# Nanobody mutations against a LysR substrate-binding domain

The target was a LysR substrate-binding domain-containing protein from Alphaproteobacteria.

Target sequence: MITLTEEGERLLGHARLILEDIALAEADLAKRRDAPEGLVRVGVTTALGLFISRTLLGELYERYPLLQVELLMSDWHGSMIEEGLDAAFRIGHVAEDHLIQRRICDITRVLVAAPSYLAERGPAARAEDLSGHELIGYGYDRDPVTWSVDGLTVRVEGRFKSNSSALAHQAALAGLGIGLLPAFQVHDDLSHGRLSPVLPASTIAPLHLSIVYRPGRRLPPRTRMFIEFSKEKLELLVGA

Starting nanobody, numbered sequentially along the chain: EVQLVESGGGLVQAGGSLRLSCVASGIIVKLSPLAWYRQPPGNERDWVATIEGDEINYADSVKGRFTVSRDNAKNTLYLQMNSLEPEDTATYYCWDILRTIWGQGTLVTVSS

Predicted starting complex, target first:
Amino acid sequence: MITLTEEGERLLGHARLILEDIALAEADLAKRRDAPEGLVRVGVTTALGLFISRTLLGELYERYPLLQVELLMSDWHGSMIEEGLDAAFRIGHVAEDHLIQRRICDITRVLVAAPSYLAERGPAARAEDLSGHELIGYGYDRDPVTWSVDGLTVRVEGRFKSNSSALAHQAALAGLGIGLLPAFQVHDDLSHGRLSPVLPASTIAPLHLSIVYRPGRRLPPRTRMFIEFSKEKLELLVGA
Amino acid sequence: EVQLVESGGGLVQAGGSLRLSCVASGIIVKLSPLAWYRQPPGNERDWVATIEGDEINYADSVKGRFTVSRDNAKNTLYLQMNSLEPEDTATYYCWDILRTIWGQGTLVTVSS
């Protein structure tokens, strides 16, 4: 059995970073040489999948007309192998330490409510006012949901909770309370006045958006190109 | 780094006009959903208008009096305000909806 010295572990860390940079450079060069074709199966959340389908796929197909894409809703804890995914988008912490993780950008979030809810319940002028409102929960387990708004920890209490941000989005549109939702998900409602921002000057930590895929394999040109295109466009459109 | 810088505010008499500018850096104005909001003294920020692509939406209180436009070559968003009323007195803000970034604001005061 071979173990590494401290110096060996530091070198291994640097070597891994160098090899990752080389792989990225090779993927870029392959993009220039070969037209990507074939099917890419990609895991997404519902909300991100809707955004990608609406904003990115048209241009993707114009640039790479032989590419085919399947977007599949996947559990963040599911196996990419068992689901047959070539890559997956992840929002927030990525628990799968056996996957290659590439950071795409940060996703901003905004507190929103329907104008009808605010007309009935009144506005919130400061983060402390949130405790007097109906708050729409979004979380994956039975643990209490909390928000950090201007450094204040707010317990999310209300009549509705879901493990789907898409369902929390609909609850906000229905006037059921205040929700904390990704800006990319609600921007059209904000643009049309179907939702109003709440505490729009407040500081709320963003979420990390990443794309993950299996290590130790040469990626097909179709997958490398999808990853590179997605990173470029998402960073341009929604990156902070 | 994304920045939005508003300008063009000032003192104007009722019935007058002003044009506000929002100069953007770090984003492409043509591609970004952008909004104008205003904050009357002692009040919350109120929606004024939004532009996304070729679609422009206005709050009822400003329809017919305010016009949003942009200059893509200058990467600038504009708000033309006509027939100003004292109730239009506010600090006006430009907002990048997708990135939730605000400008510093420009004060408009409408005297009777």

All structures and outcomes here were computed rather than measured, and real binding may differ.

1. The first mutant was L31->V/W95->K. The binder's L31, in CDR1, had rested against target L236, and its W95, in CDR3, against V110, L190 and P197. Of the two, the starting design and the mutant, the starting design was predicted to bind far better. The mutant could not be placed reliably. A charged lysine probably suited that nonpolar patch poorly, though the shorter valine may also have mattered.

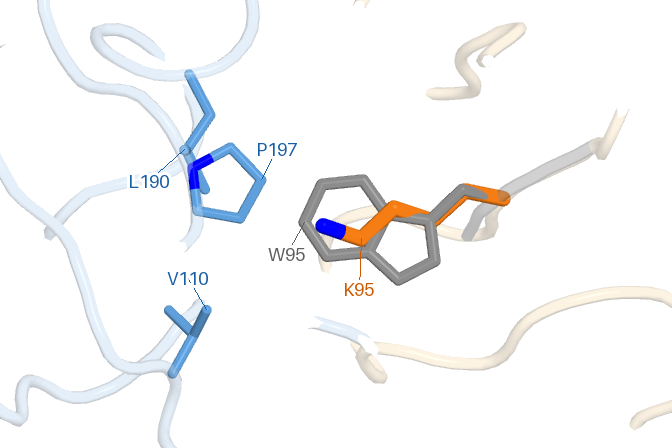
W95->K overlaid on the earlier pose near target V110, L190 and P197, with the old side chain gray, the new one orange and target residues blue. The close-ups each come from a single predicted structure, whose polar contacts are dashed; the text goes by what most predictions agree on, which may be fewer bonds.

2. I97->T/L98->G changed two CDR3 residues. I97 had touched target H187 and L190, while L98 had touched F184 and H187 and hydrogen-bonded to T108 through its backbone. The prediction placed this mutant far below the running best, still the starting design. No convincing binding mode emerged, plausibly because both mutations removed hydrophobic surface and glycine also loosened the loop.

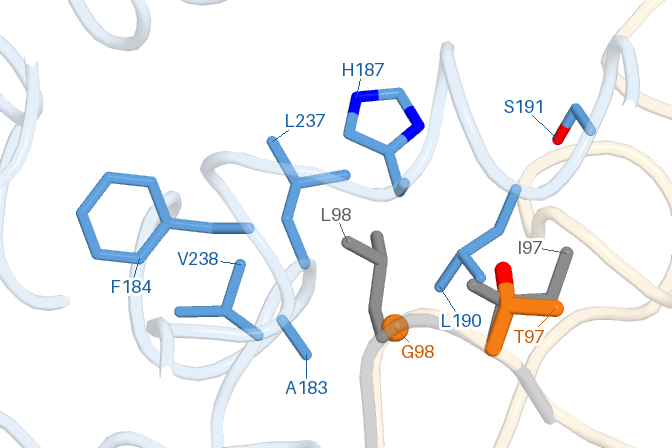
I97->T/L98->G on the earlier pose, near target F184, H187 and L190.

3. In P33->L/N57->D, the CDR1 proline had only grazed target H187 and S191, and the CDR2 asparagine had hydrogen-bonded to the S191 backbone. Predicted binding improved, and this mutant became the running best. L33 lay against H187, and D57 touched and hydrogen-bonded to H192. The binder's framework residues Y37 and W47 gained hydrogen bonds to the backbones of L190 and S191. Binder E52 and E55 lost their bonds to H187 and H192, but E52 also escaped the like charge of target D188. A closer fit along this helix may explain the gain.

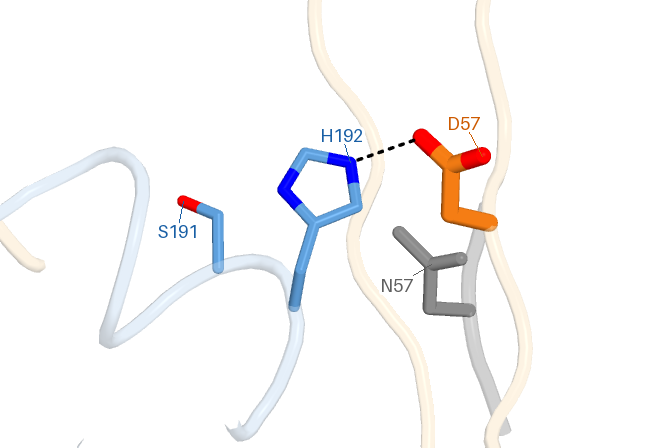
N57->D beside target S191 and H192.

4. I97->Y/T100->K replaced an isoleucine touching target H187, L190 and S191 and a CDR3 threonine touching T108 and V110. The model suggested that these mutations greatly hindered recognition of the target. The mutant's position was uncertain. Both new side chains were larger, so crowding at either site was a possible cause.

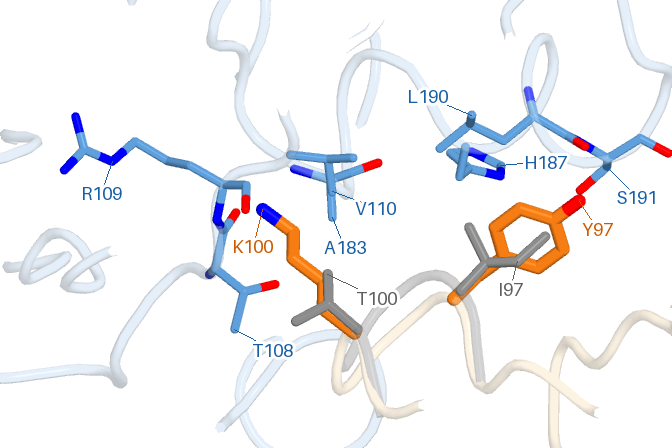
I97->Y/T100->K on the earlier pose, near target T108, V110, H187 and L190.

5. D57->N/T100->I altered the binder's contact with target H192 and its contact with T108 and V110. The pair was predicted to make a much looser binder than the running best. Yet N57 kept the hydrogen bond to H192, and I100 kept both neighbors and added A183. The contacts did not explain the loss.

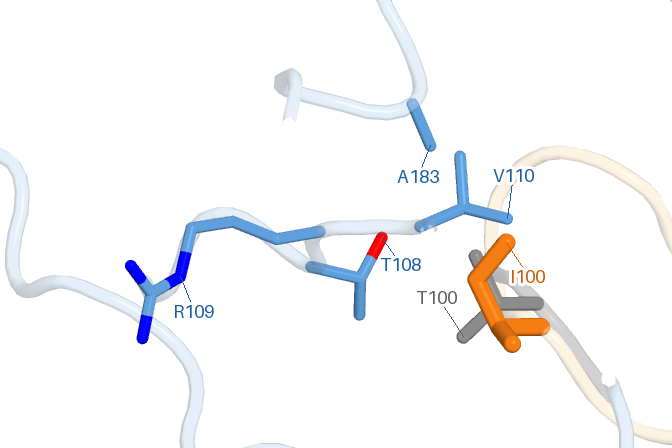
T100->I among target T108, R109, V110 and A183.

6. In T50->G/W95->M, the CDR2 threonine had touched target S191 and hydrogen-bonded to its backbone, and the tryptophan had covered L190 and P197. Introduced into the running best, the pair produced a large predicted loss in binding. No dependable arrangement was found. Glycine lacked the hydroxyl, and methionine, though nonpolar, lacked a broad rigid ring, so either could have been responsible.

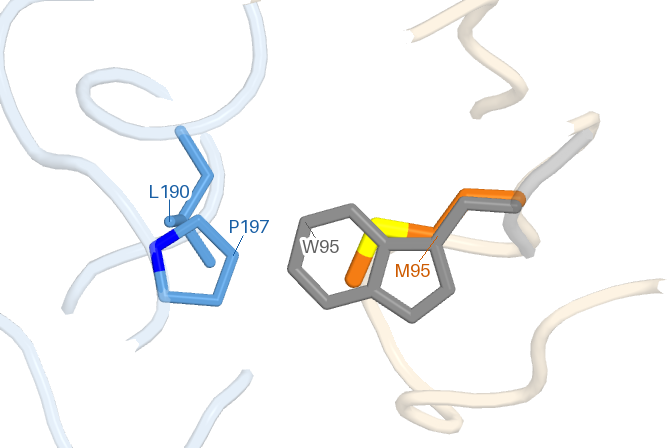
W95->M beside target L190 and P197.

7. I97->S/T100->S put serines where the binder had met target H187, L190 and S191 at one site and T108 and V110 at the other. Between this mutant and the running best, the predicted binding strongly favored the running best. The mutant had no settled placement. Smaller side chains thus fared as poorly as the larger ones of mutant 4, suggesting that at least one site needed a close match in shape.

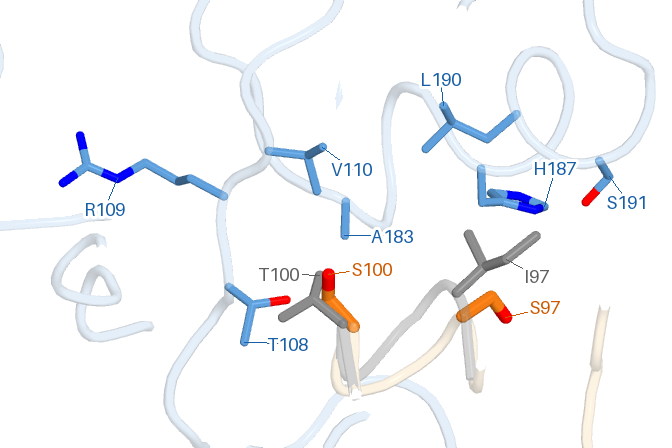
I97->S/T100->S on the earlier pose, near target T108, V110, H187 and L190.

8. L98->I/R99->L changed adjacent CDR3 residues. L98 had lain against target F184, H187 and V238, with its backbone bonded to T108, and R99 had hydrogen-bonded to the L236 backbone. The computed ranking put the mutant far below the running best, and its orientation was unresolved. Leucine's side chain could not replace arginine as a hydrogen-bond donor, and isoleucine's earlier branch point may have fitted badly.

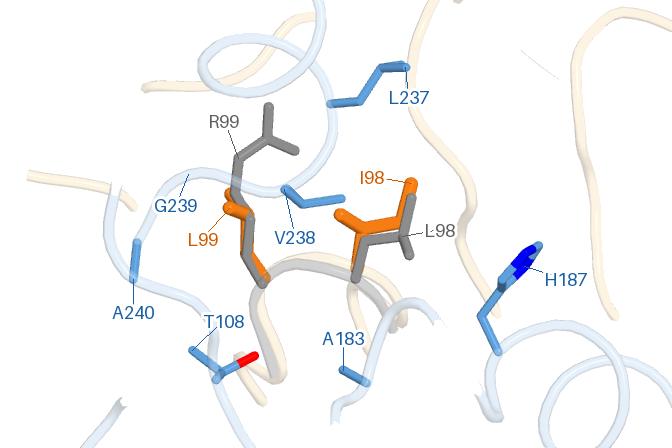
L98->I/R99->L on the earlier pose, near target T108, H187, L237 and V238.

9. R99->Y changed only the arginine bonded to the backbone of target L236. Predicted binding deteriorated sharply against the running best. No trustworthy complex was obtained, and here a single mutation was enough. Backbone carbonyls at the end of a helix attract positively charged donors, so arginine's charge and flexible reach probably offered what neither tyrosine nor leucine could.

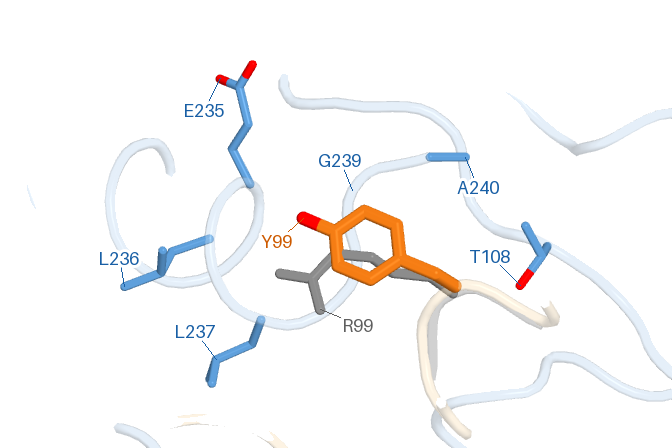
R99->Y on the earlier pose, near target L236, L237 and G239.

10. L98->V/T100->D replaced the leucine against target F184, H187 and V238 and the threonine against T108 and V110. The model suggested much poorer recognition than with the running best. It gave no firm binding geometry. Valine may have been too short to fill the leucine's place, and aspartate would have brought a charge beside nonpolar V110.

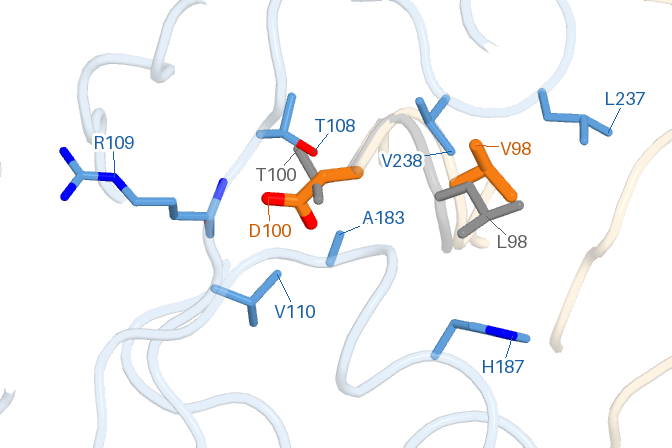
L98->V/T100->D on the earlier pose, near target T108, V110, H187 and V238.

11. G53->K added a side chain at a CDR2 position that had made no lasting contact with the target. It was predicted to make a tighter binder and became the running best. K53 made no lasting contact either, so the contacts left the gain unexplained. An effect on loop shape or overall charge was possible.

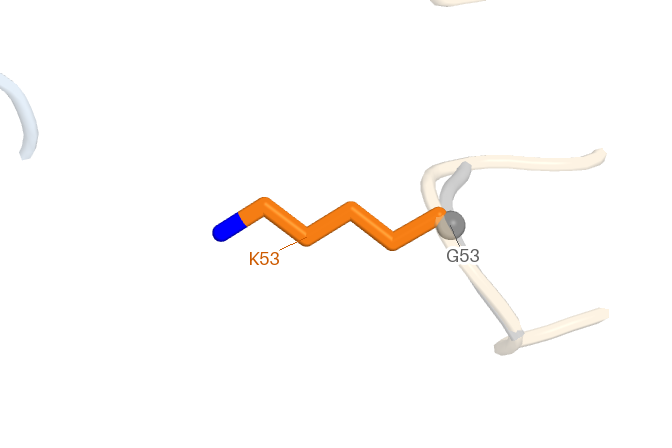
G53->K, with no target residue near enough to be drawn.

12. W95->T/I97->R changed the two CDR3 residues that shared target L190, with W95 also touching P197 and I97 also touching H187 and S191. In the running best, these mutations produced a large loss in predicted binding. The mutant could not be positioned with confidence. A small polar residue and a long charged one presumably could not supply the nonpolar cover over L190.

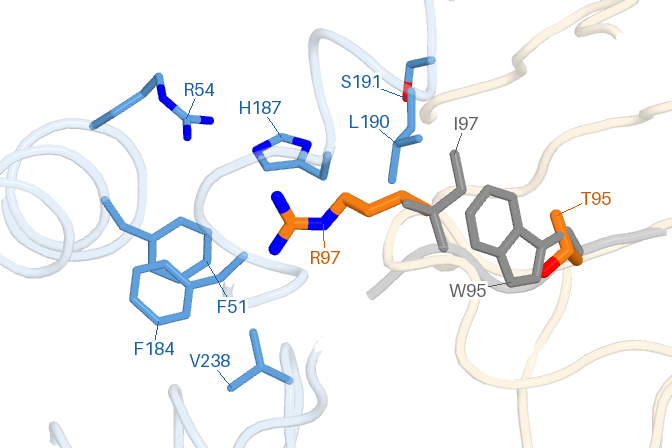
W95->T/I97->R on the earlier pose, near target H187, L190 and S191.

13. L33->P/D57->N restored the starting residues where the binder had been touching target H187 and hydrogen-bonding to H192, while keeping K53. Of the two designs, the running best was the better predicted binder. P33 again only brushed the helix, and N57 bonded to the S191 backbone while still touching H192. Binder I97 lost S191, L31 regained L236, and E52 recovered both its bond to H187 and its closeness to D188. This supported the value of the pair from mutant 3 without separating its members.

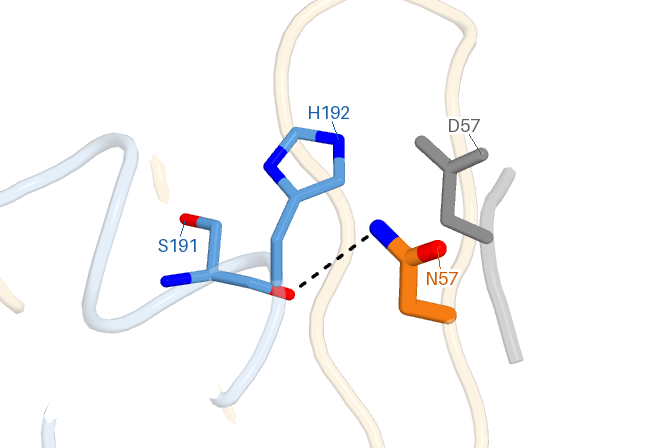
D57->N beside target S191 and H192.

14. L33->I/D57->S changed the same two contacts with target H187 and H192. The prediction placed it above the running best, which it replaced. I33 still lay against H187 and S57 still hydrogen-bonded to H192, so that bond did not require a negative charge. Binder E52 came near D188 again, evidently a tolerable repulsion. A subtly better fit was possible, but the contacts showed no clear reason for the gain.

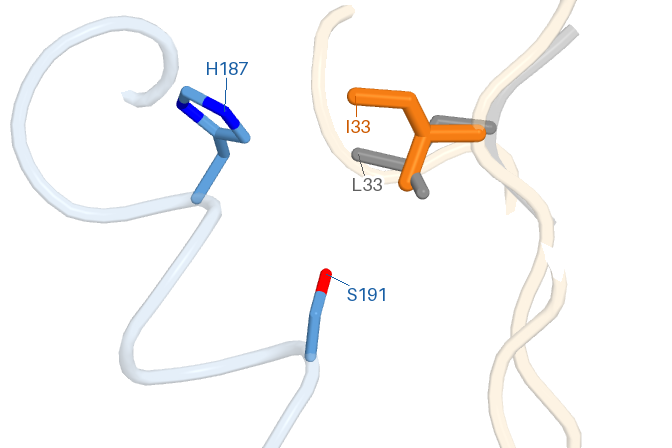
L33->I beside target H187 and S191.

15. In E52->Q/I97->L, the CDR2 glutamate had formed a salt bridge with target R54 while lying near D188, and the isoleucine had touched H187, L190 and S191. Predicted binding fell far below that of the running best. Q52 lost the salt bridge and only skimmed H187, and L97 no longer reached L190. Binder W95 lost P197, although R99 gained a bond to the L237 backbone. The missing salt bridge, the poorer packing or both probably outweighed relief from D188.

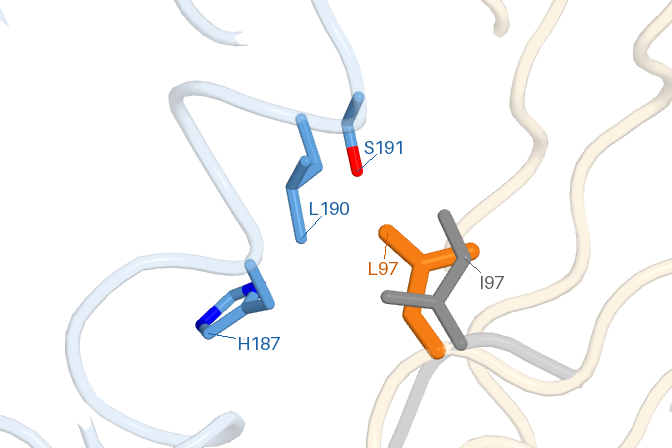
I97->L beside target H187, L190 and S191.

The best design overall was mutant 14, which differed from the start by P33->I/G53->K/N57->S. It was predicted to bind far better than the start, with a confidently modelled interface.

Final sequence: EVQLVESGGGLVQAGGSLRLSCVASGIIVKLSILAWYRQPPGNERDWVATIEKDEISYADSVKGRFTVSRDNAKNTLYLQMNSLEPEDTATYYCWDILRTIWGQGTLVTVSS

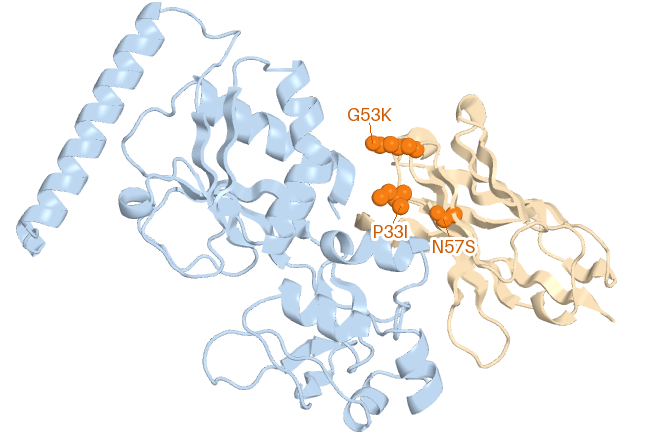
The final complex, with the target pale blue, the binder pale orange and side chains that differ from the start as orange spheres.

The predictions favored keeping the binder's CDR3 intact. It supplied a broad aromatic W95 over target V110, L190 and P197, a branched nonpolar I97 against H187 and L190, and L98 among F51, F184, H187, L237 and V238. R99 donated hydrogen bonds to the backbones of L236 and G239, and the small T100 bonded to T108.

Around the target helix carrying H187 to H192, the predictions favored an aliphatic residue at binder position 33 together with a small hydrogen-bonding one at 57. They also favored lysine over glycine at 53, for unclear reasons. The best design kept E52 paired with target R54, T50 and W47 bonded to the S191 backbone, Y37 bonded to the L190 backbone, and W102 against P197 and P200.

The changes to avoid were new charges on the nonpolar contacts and any reshaping of W95 or I97 through T100, even a conservative one. Every mutant that altered these residues was predicted to bind far worse, although only R99 was tested alone.